The target is an oxidoreductase from Streptomycetaceae.

Target sequence: MDHVACRGGENFLKVWSHSGGRDSVDCYANRGRTNFGGWWVDRISTGNNDLIYYDENGDSVKIERWHDITFPNRPPKVSTIEIL

Starting nanobody (VHH) binder, numbered sequentially along the chain: QVQLVESGGGPVEAGGSLRLSCAASGRTDSIKSWAWFRQAPGKEREFLSVLSWLNDYTSIADSVKGRFTMSRDPAKITVYLQMNGLKPEDTAVYYCAASKTFLIGDEWRESDFDDWGQGTQVTVSS

Folding the sequences together gives this model.
């Protein structure tokens, strides 16, 4: 799993998150798993990637490719992300 | 330790409607996603619909889109499949399934689900 520049079109896994008053947008490519650091996730766009993420409550979420999901009220605090 | 019980199946004339119910008992707080599948005689089990409690996400398979609707009762641990415009090719055993994972997507397989009901027969006569 590679952390990549968000340039390069719609194919990347794209994650909008915040922590401590700071916003971040991170893009990823290729199968693999990485720690996400427990940031509050506001939006995910999967692009051409099947995603699973784990939150700090122990819940898992699978999101199929080509979906764009927003978390307006209760953003999850995400510990781990994985492209399947 | 989740039990799922489907109900509401039976014979129906073509063009008719049925509402299937799936009630859960046991450790129902572990259920994050619900699905409906069906299996016609001699065919593989077919995915119809998924409901995930994350963002009230729902998806319905193209083969039944516009005719079938999945919903839940917020006061009960129960999901429904409303089936309208029924056709003889809808004749099948209908299964409810549950997953401990929130599932966001349009195509899911049997292996994505942890618990299954016994099924309810729907028979559509011409």

All structures and binding effects described here are computed predictions, not experimental observations.

## Variant 1

The L54V+T101S variant is predicted to lose much of the affinity of its parent, the starting nanobody. In the parent, Leu54 of CDR2 rests against target Val61 and Phe71, while Thr101 of CDR3 hydrogen-bonds to target Ser60 and lies along Ser60, Val61 and Lys62. The variant cannot be placed reliably on the target. Both mutations remove a carbon and may loosen the packing, but their effects cannot be separated.

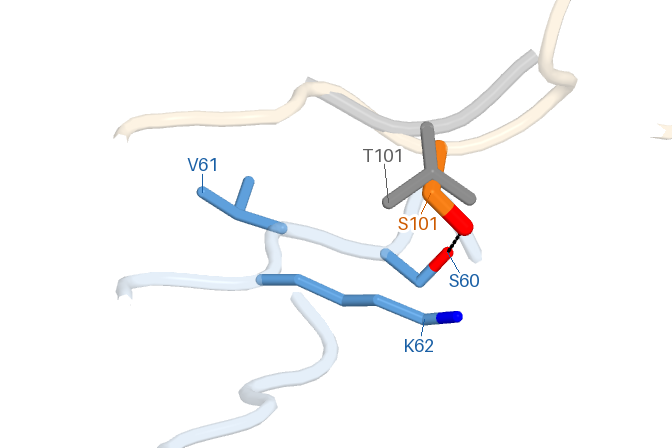
T101S beside target Ser60, Val61 and Lys62, with the old side chain in gray, the new one in orange and target residues in blue. Each close-up shows one of several predicted models, with close polar atoms joined by dashes; only those that persist from model to model count as bonds in the text.

## Variant 2

With Y57F+L103V in place, the binder is expected to underperform the parent. Binder Tyr57 only grazes target His67, whereas Leu103 packs against target Lys62. The mutations remove a hydroxyl from the first and shorten the second. No dependable binding mode emerges, and either could be responsible.

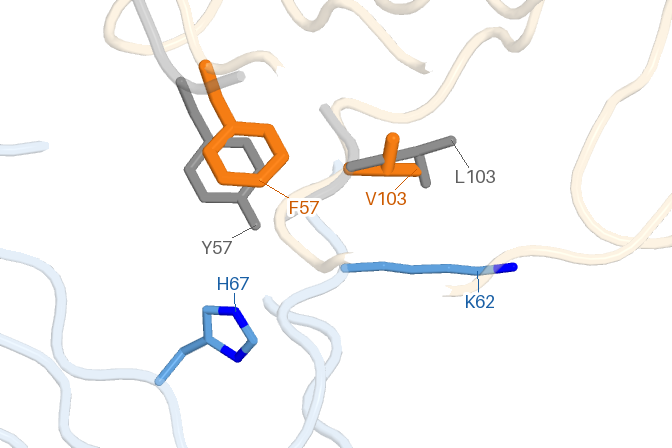
Y57F+L103V with target Lys62 and His67.

## Variant 3

The Y57D mutant is predicted to bind less avidly than the parent. A short carboxylate replaces the ring that brushes target His67, and the binder's placement becomes uncertain. So marginal a contact does not readily explain the loss, although negative charge may be poorly tolerated here.

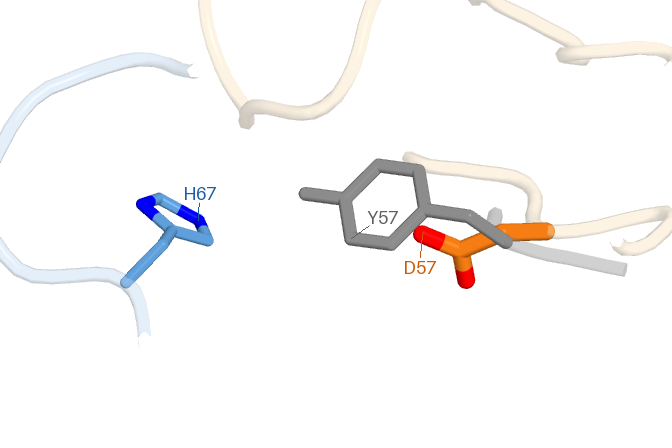
Y57D with target His67.

## Variant 4

Upon L103S+D112N, the modelled complex forms far less readily. Both parent residues engage target Lys62, Leu103 through nonpolar packing and Asp112 through a salt bridge. The variant's geometry is unresolved, but serine offers little packing surface and asparagine has no charge, so the lysine plausibly loses two kinds of support at once.

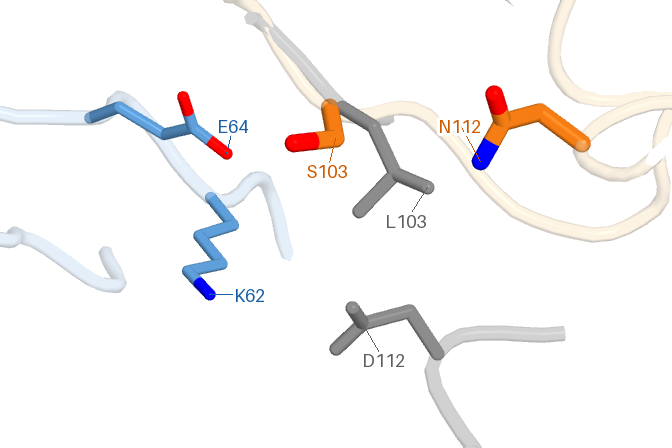
L103S+D112N with target Lys62 and Glu64.

## Variant 5

Swapped into the parent, E107S greatly boosts predicted binding. Binder Glu107 holds a negative charge close to that of target Glu64. Ser107 instead hydrogen-bonds to Glu64 through both its backbone and its hydroxyl. The gain probably comes from exchanging repulsion for a small, neutral donor that suits the carboxylate. This variant becomes the parent.

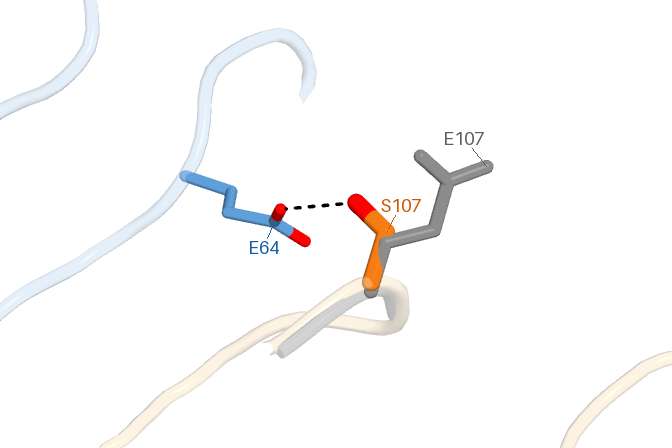
E107S with target Glu64.

## Variant 6

With F102W+I104S, the computed affinity falls sharply. The parent's CDR3 pairs with the target backbone, Phe102 bonding to Ser60 and Lys62, and Ile104 to Lys62 and Glu64. Phe102 also packs against target Asp59 and Val61, and Ile104 against Ile63 and Ile69. The variant has no well-defined pose. Added bulk at 102, lost hydrophobic surface at 104, or both may unsettle the pairing.

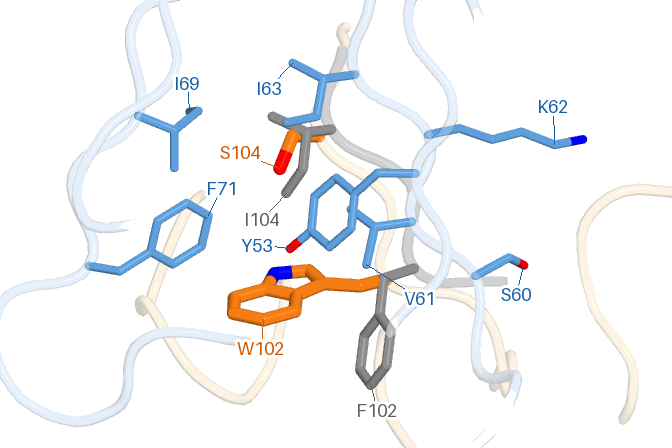
F102W+I104S with target residues including Ser60, Val61, Lys62, Ile63 and Ile69.

## Variant 7

The S111E variant keeps roughly the parent's predicted affinity. Neither serine nor glutamate at binder position 111 makes a lasting contact with the target, which is consistent with the added charge having little effect. The parent is retained.

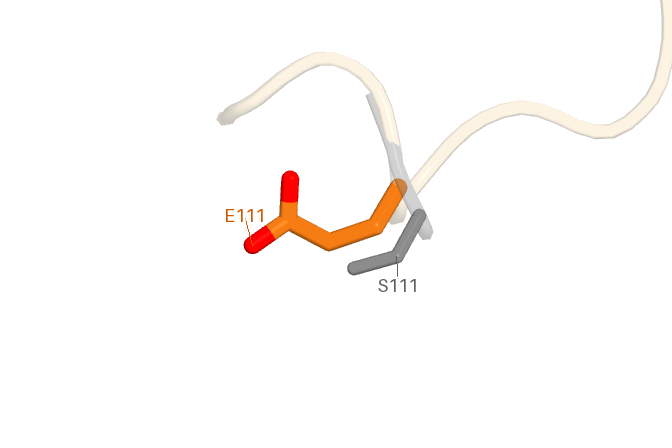
S111E, with no target residue near enough to be drawn.

## Variant 8

With L54Y+D106H in place, the binder is predicted to underperform the parent by a wide margin. Binder Tyr54 still meets target Phe71 but lacks the leucine's contact with Val61. Binder His106 preserves the backbone hydrogen bond to target Glu64 while removing a nearby like charge. Any benefit from that relief appears to be outweighed, perhaps by a poor fit of one or both larger rings.

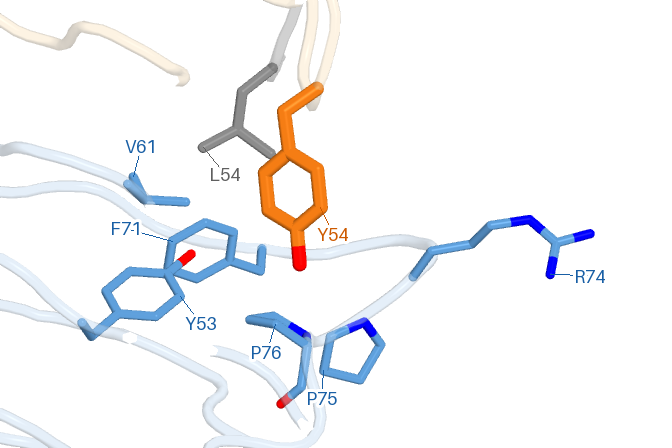
L54Y with target residues including Val61, Phe71 and Arg74.

## Variant 9

The Y57H mutant is expected to bind about as well as the parent. The glancing contact of binder Tyr57 with target His67 gives way to no persistent contact, suggesting that it contributes little in this parent. A largely neutral ring seems better tolerated here than aspartate. The mutation is not carried forward.

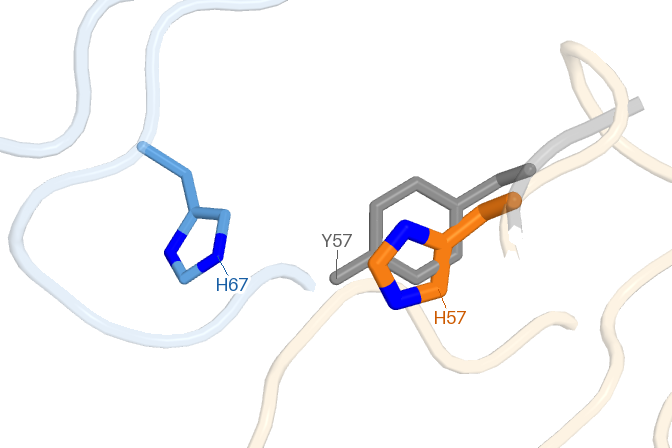
Y57H with target His67.

## Variant 10

Upon F102T+S111E, the complex is predicted to form more readily. Binder Thr102 keeps the backbone bonds to target Ser60 and Lys62 and the packing against Val61, but gives up the phenylalanine's contact with Asp59. Glu111 makes no stable contact. Elsewhere, target His67 gains a hydrogen bond from binder Tyr57 and packing from Ile104, while binder Leu54 loses touch with target Val61.

Because S111E alone is neutral in the same parent, F102T is the likelier source of the gain. Its small, β-branched side chain suits an extended backbone and may let the loop settle differently. Both mutations pass into the new parent.

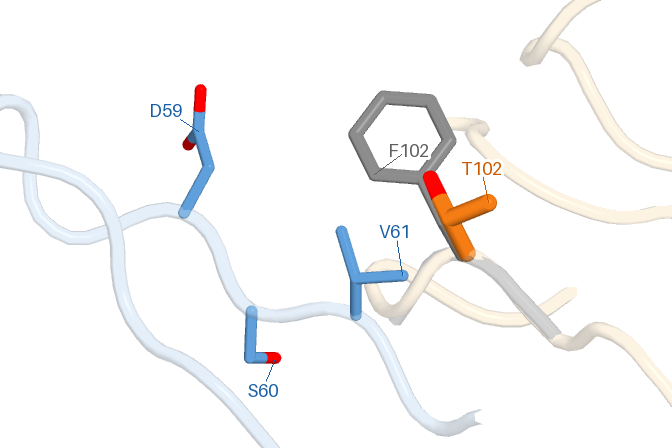
F102T with target Asp59, Ser60 and Val61.

## Variant 11

Introduced into the parent, Y57G+S107T impairs modelled binding. Binder Gly57 forfeits the tyrosine's newly formed hydrogen bond to target His67, whereas Thr107 retains both of the serine's bonds to target Glu64. The contacts point toward position 57, where glycine may also loosen CDR2, but a cost from the extra methyl at 107 cannot be excluded.

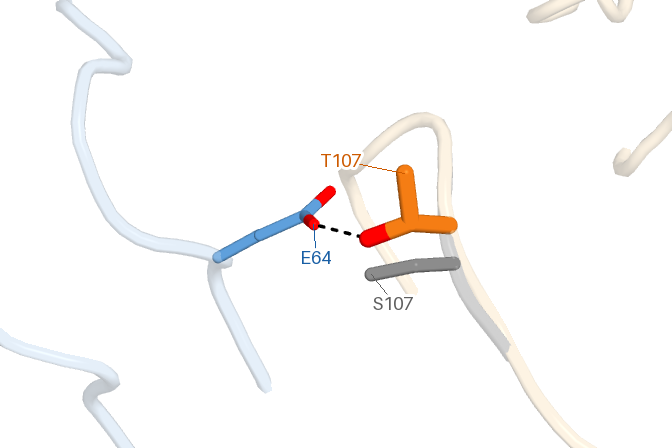
S107T with target Glu64.

## Variant 12

With W53L+F113L, the predicted affinity rises. Binder positions 53 in CDR2 and 113 in CDR3 have no sustained contact with the target before or after, so the contacts do not explain the gain. Replacing these aromatic residues may act indirectly on loop shape. The pair is carried forward together.

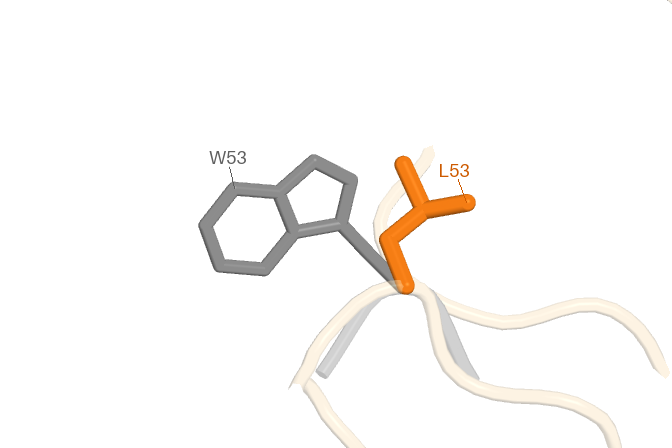
W53L, with no target residue within drawing distance.

## Variant 13

The T101L+S107K variant suffers a large loss of computed affinity. Binder Leu101 still lies against target Ser60 and Lys62 but lacks the threonine's hydrogen bond to Ser60 and its contact with Val61. Binder Lys107 keeps only the backbone bond to target Glu64 and forms no salt bridge, despite the opposite charge. Each mutation removes a bonding hydroxyl, and both may contribute.

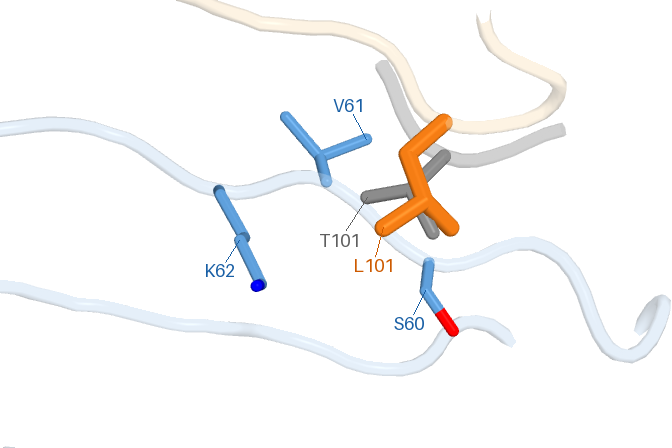
T101L with target Ser60, Val61 and Lys62.

## Variant 14

With T101F+T102V in place, the binder is expected to fall far short of the parent. Binder Phe101 reaches target Ile52 and still touches Ser60 and Lys62, but the Ser60 hydrogen bond and Val61 contact disappear. Val102 reproduces the contacts of Thr102.

Other binder residues also lose interactions: Asn55 its bond to the backbone of target Thr70, Ile104 its packing against His67, and Asp112 its salt bridge to Lys62. A bulky ring at 101 could be displacing the binder, although neither mutation is examined alone.

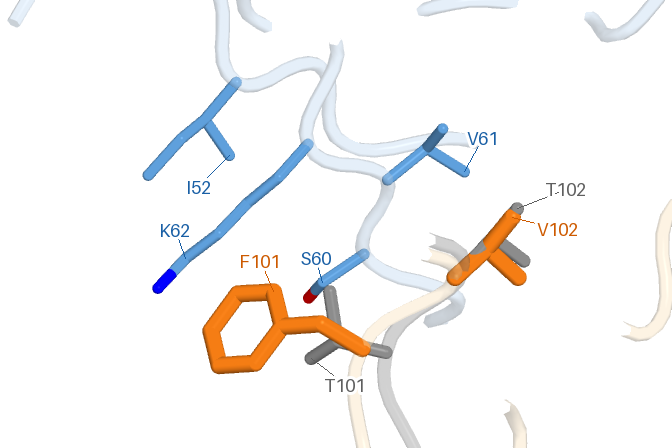
T101F+T102V with target Ile52, Ser60, Val61 and Lys62.

## Variant 15

The L103W mutant is predicted to bind far less avidly than the parent. Binder Trp103 maintains the leucine's contact with target Lys62 and adds packing and a hydrogen bond to Glu64, while binder Tyr57 gains packing against target His67. However, binder Thr101 loses its hydrogen bond to target Ser60 and its packing against Ser60 and Val61. The indole seems to win its contacts at the expense of more valuable ones nearby.

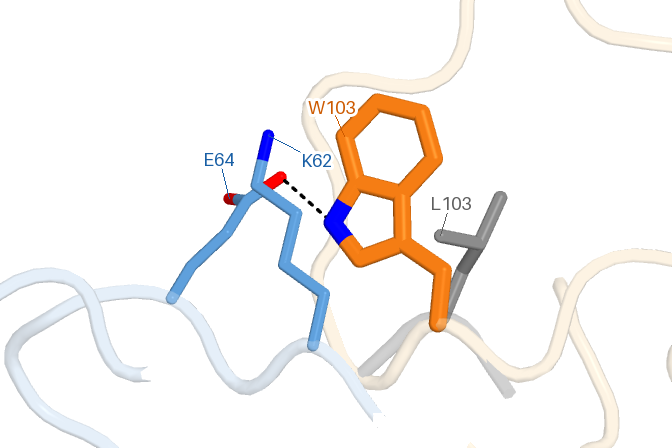
L103W with target Lys62 and Glu64.

## Variant 16

Upon I104L+G105R, the modelled complex forms much less readily. In the parent, Ile104 pairs with the backbone of target Lys62 and Glu64 and nestles among Ile63, His67 and Ile69, while Gly105 skims Glu64 and His67. No trustworthy pose is obtained for the variant. Leucine's different branching may fit less well, or arginine may demand room and a backbone geometry that the loop cannot provide.

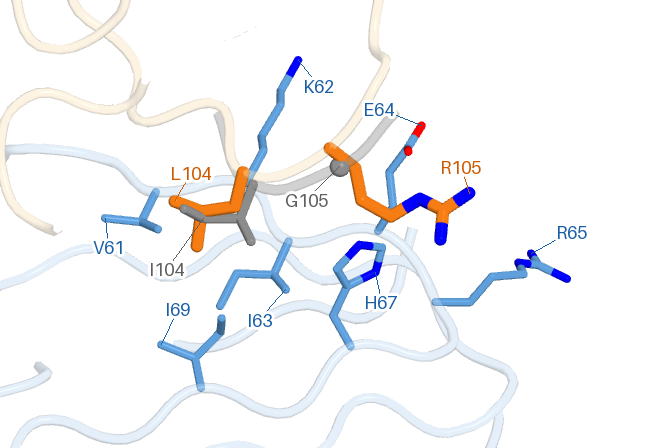
I104L+G105R laid onto the parent's pose, with target residues including Ile63, Glu64, His67 and Ile69.

## Variant 17

Swapped into the parent, I104R+W108K severely impairs predicted binding. Binder Ile104 occupies the largely nonpolar patch around target Ile63 and Ile69, and Trp108 lies against target Lys62 and Glu64. The new contacts are too uncertain to assign. Burying arginine in that patch would probably be costly, and Lys108 would replace a broad ring with a like charge near target Lys62.

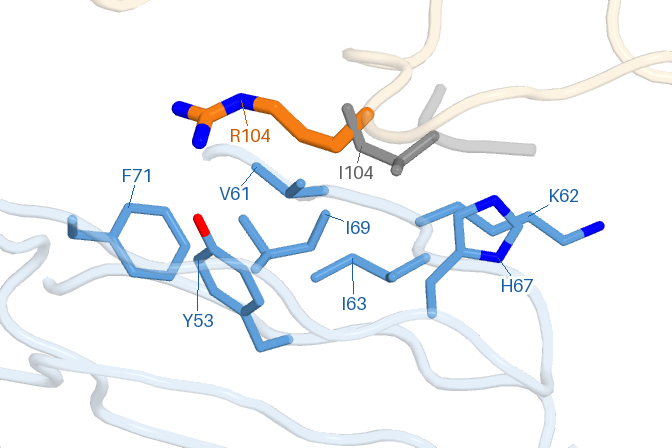
I104R with target residues including Ile63, His67, Ile69 and Phe71.

## Variant 18

With S107N, the computed affinity falls. Binder Asn107 still hydrogen-bonds to target Glu64 through its side chain, but the backbone bond made by serine is gone, and neighbouring Trp108 no longer packs against Glu64. The larger amide may hold this part of the loop in a less favorable position, and the parent is kept.

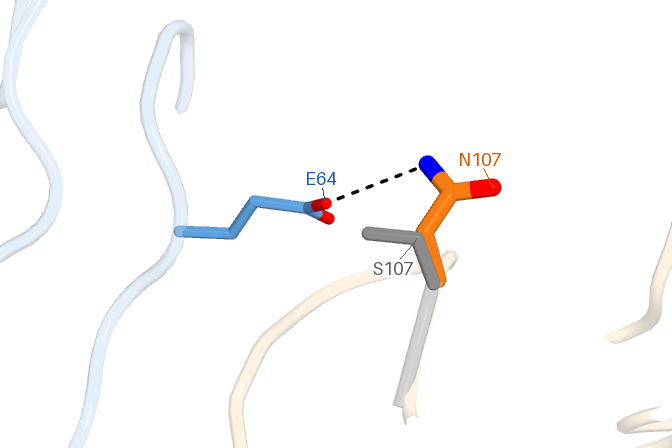
S107N with target Glu64.

## Final design and interface preferences

The best design carries W53L+F102T+E107S+S111E+F113L. It is predicted to bind far better than the starting nanobody, and its interface is modelled with confidence.

Final sequence: QVQLVESGGGPVEAGGSLRLSCAASGRTDSIKSWAWFRQAPGKEREFLSVLSLLNDYTSIADSVKGRFTMSRDPAKITVYLQMNGLKPEDTAVYYCAASKTTLIGDSWREEDLDDWGQGTQVTVSS

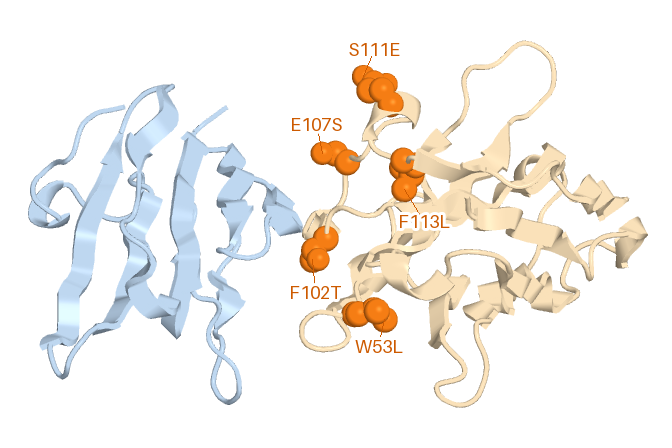
The whole final complex, with the target in pale blue, the binder in pale orange and side chains that differ from the start as orange spheres.

The predictions favor a CDR3 that pairs, through the backbone of residues 102 and 104, with the target segment from Ser60 to Glu64. Threonine suits binder position 101, where it bonds to target Ser60 and packs compactly, and it also appears preferable to phenylalanine at 102. Leucine at 103, tryptophan at 108 and aspartate at 112 give target Lys62 both nonpolar cover and a countercharge. Isoleucine at 104 fits against target Ile63, His67 and Ile69. Support for several of these choices rests on contacts and paired mutations. The clearest isolated gain comes from a small, neutral donor at 107, where serine bonds twice to target Glu64.

In CDR2, the favored design keeps Leu54 against target Phe71 and Asn55 bonded to the backbone of target Thr70. The leucines at binder positions 53 and 113 help as a pair without steady target contact.

The predictions argue against glutamate or asparagine at binder position 107, aspartate at 57 and tryptophan at 103. Less directly, they discourage replacing Thr101 or Ile104, or stripping target Lys62 of its partners. Overall, they favor compact side chains along the paired segment that preserve its hydrogen bonds over bulkier ones that reach for additional contacts.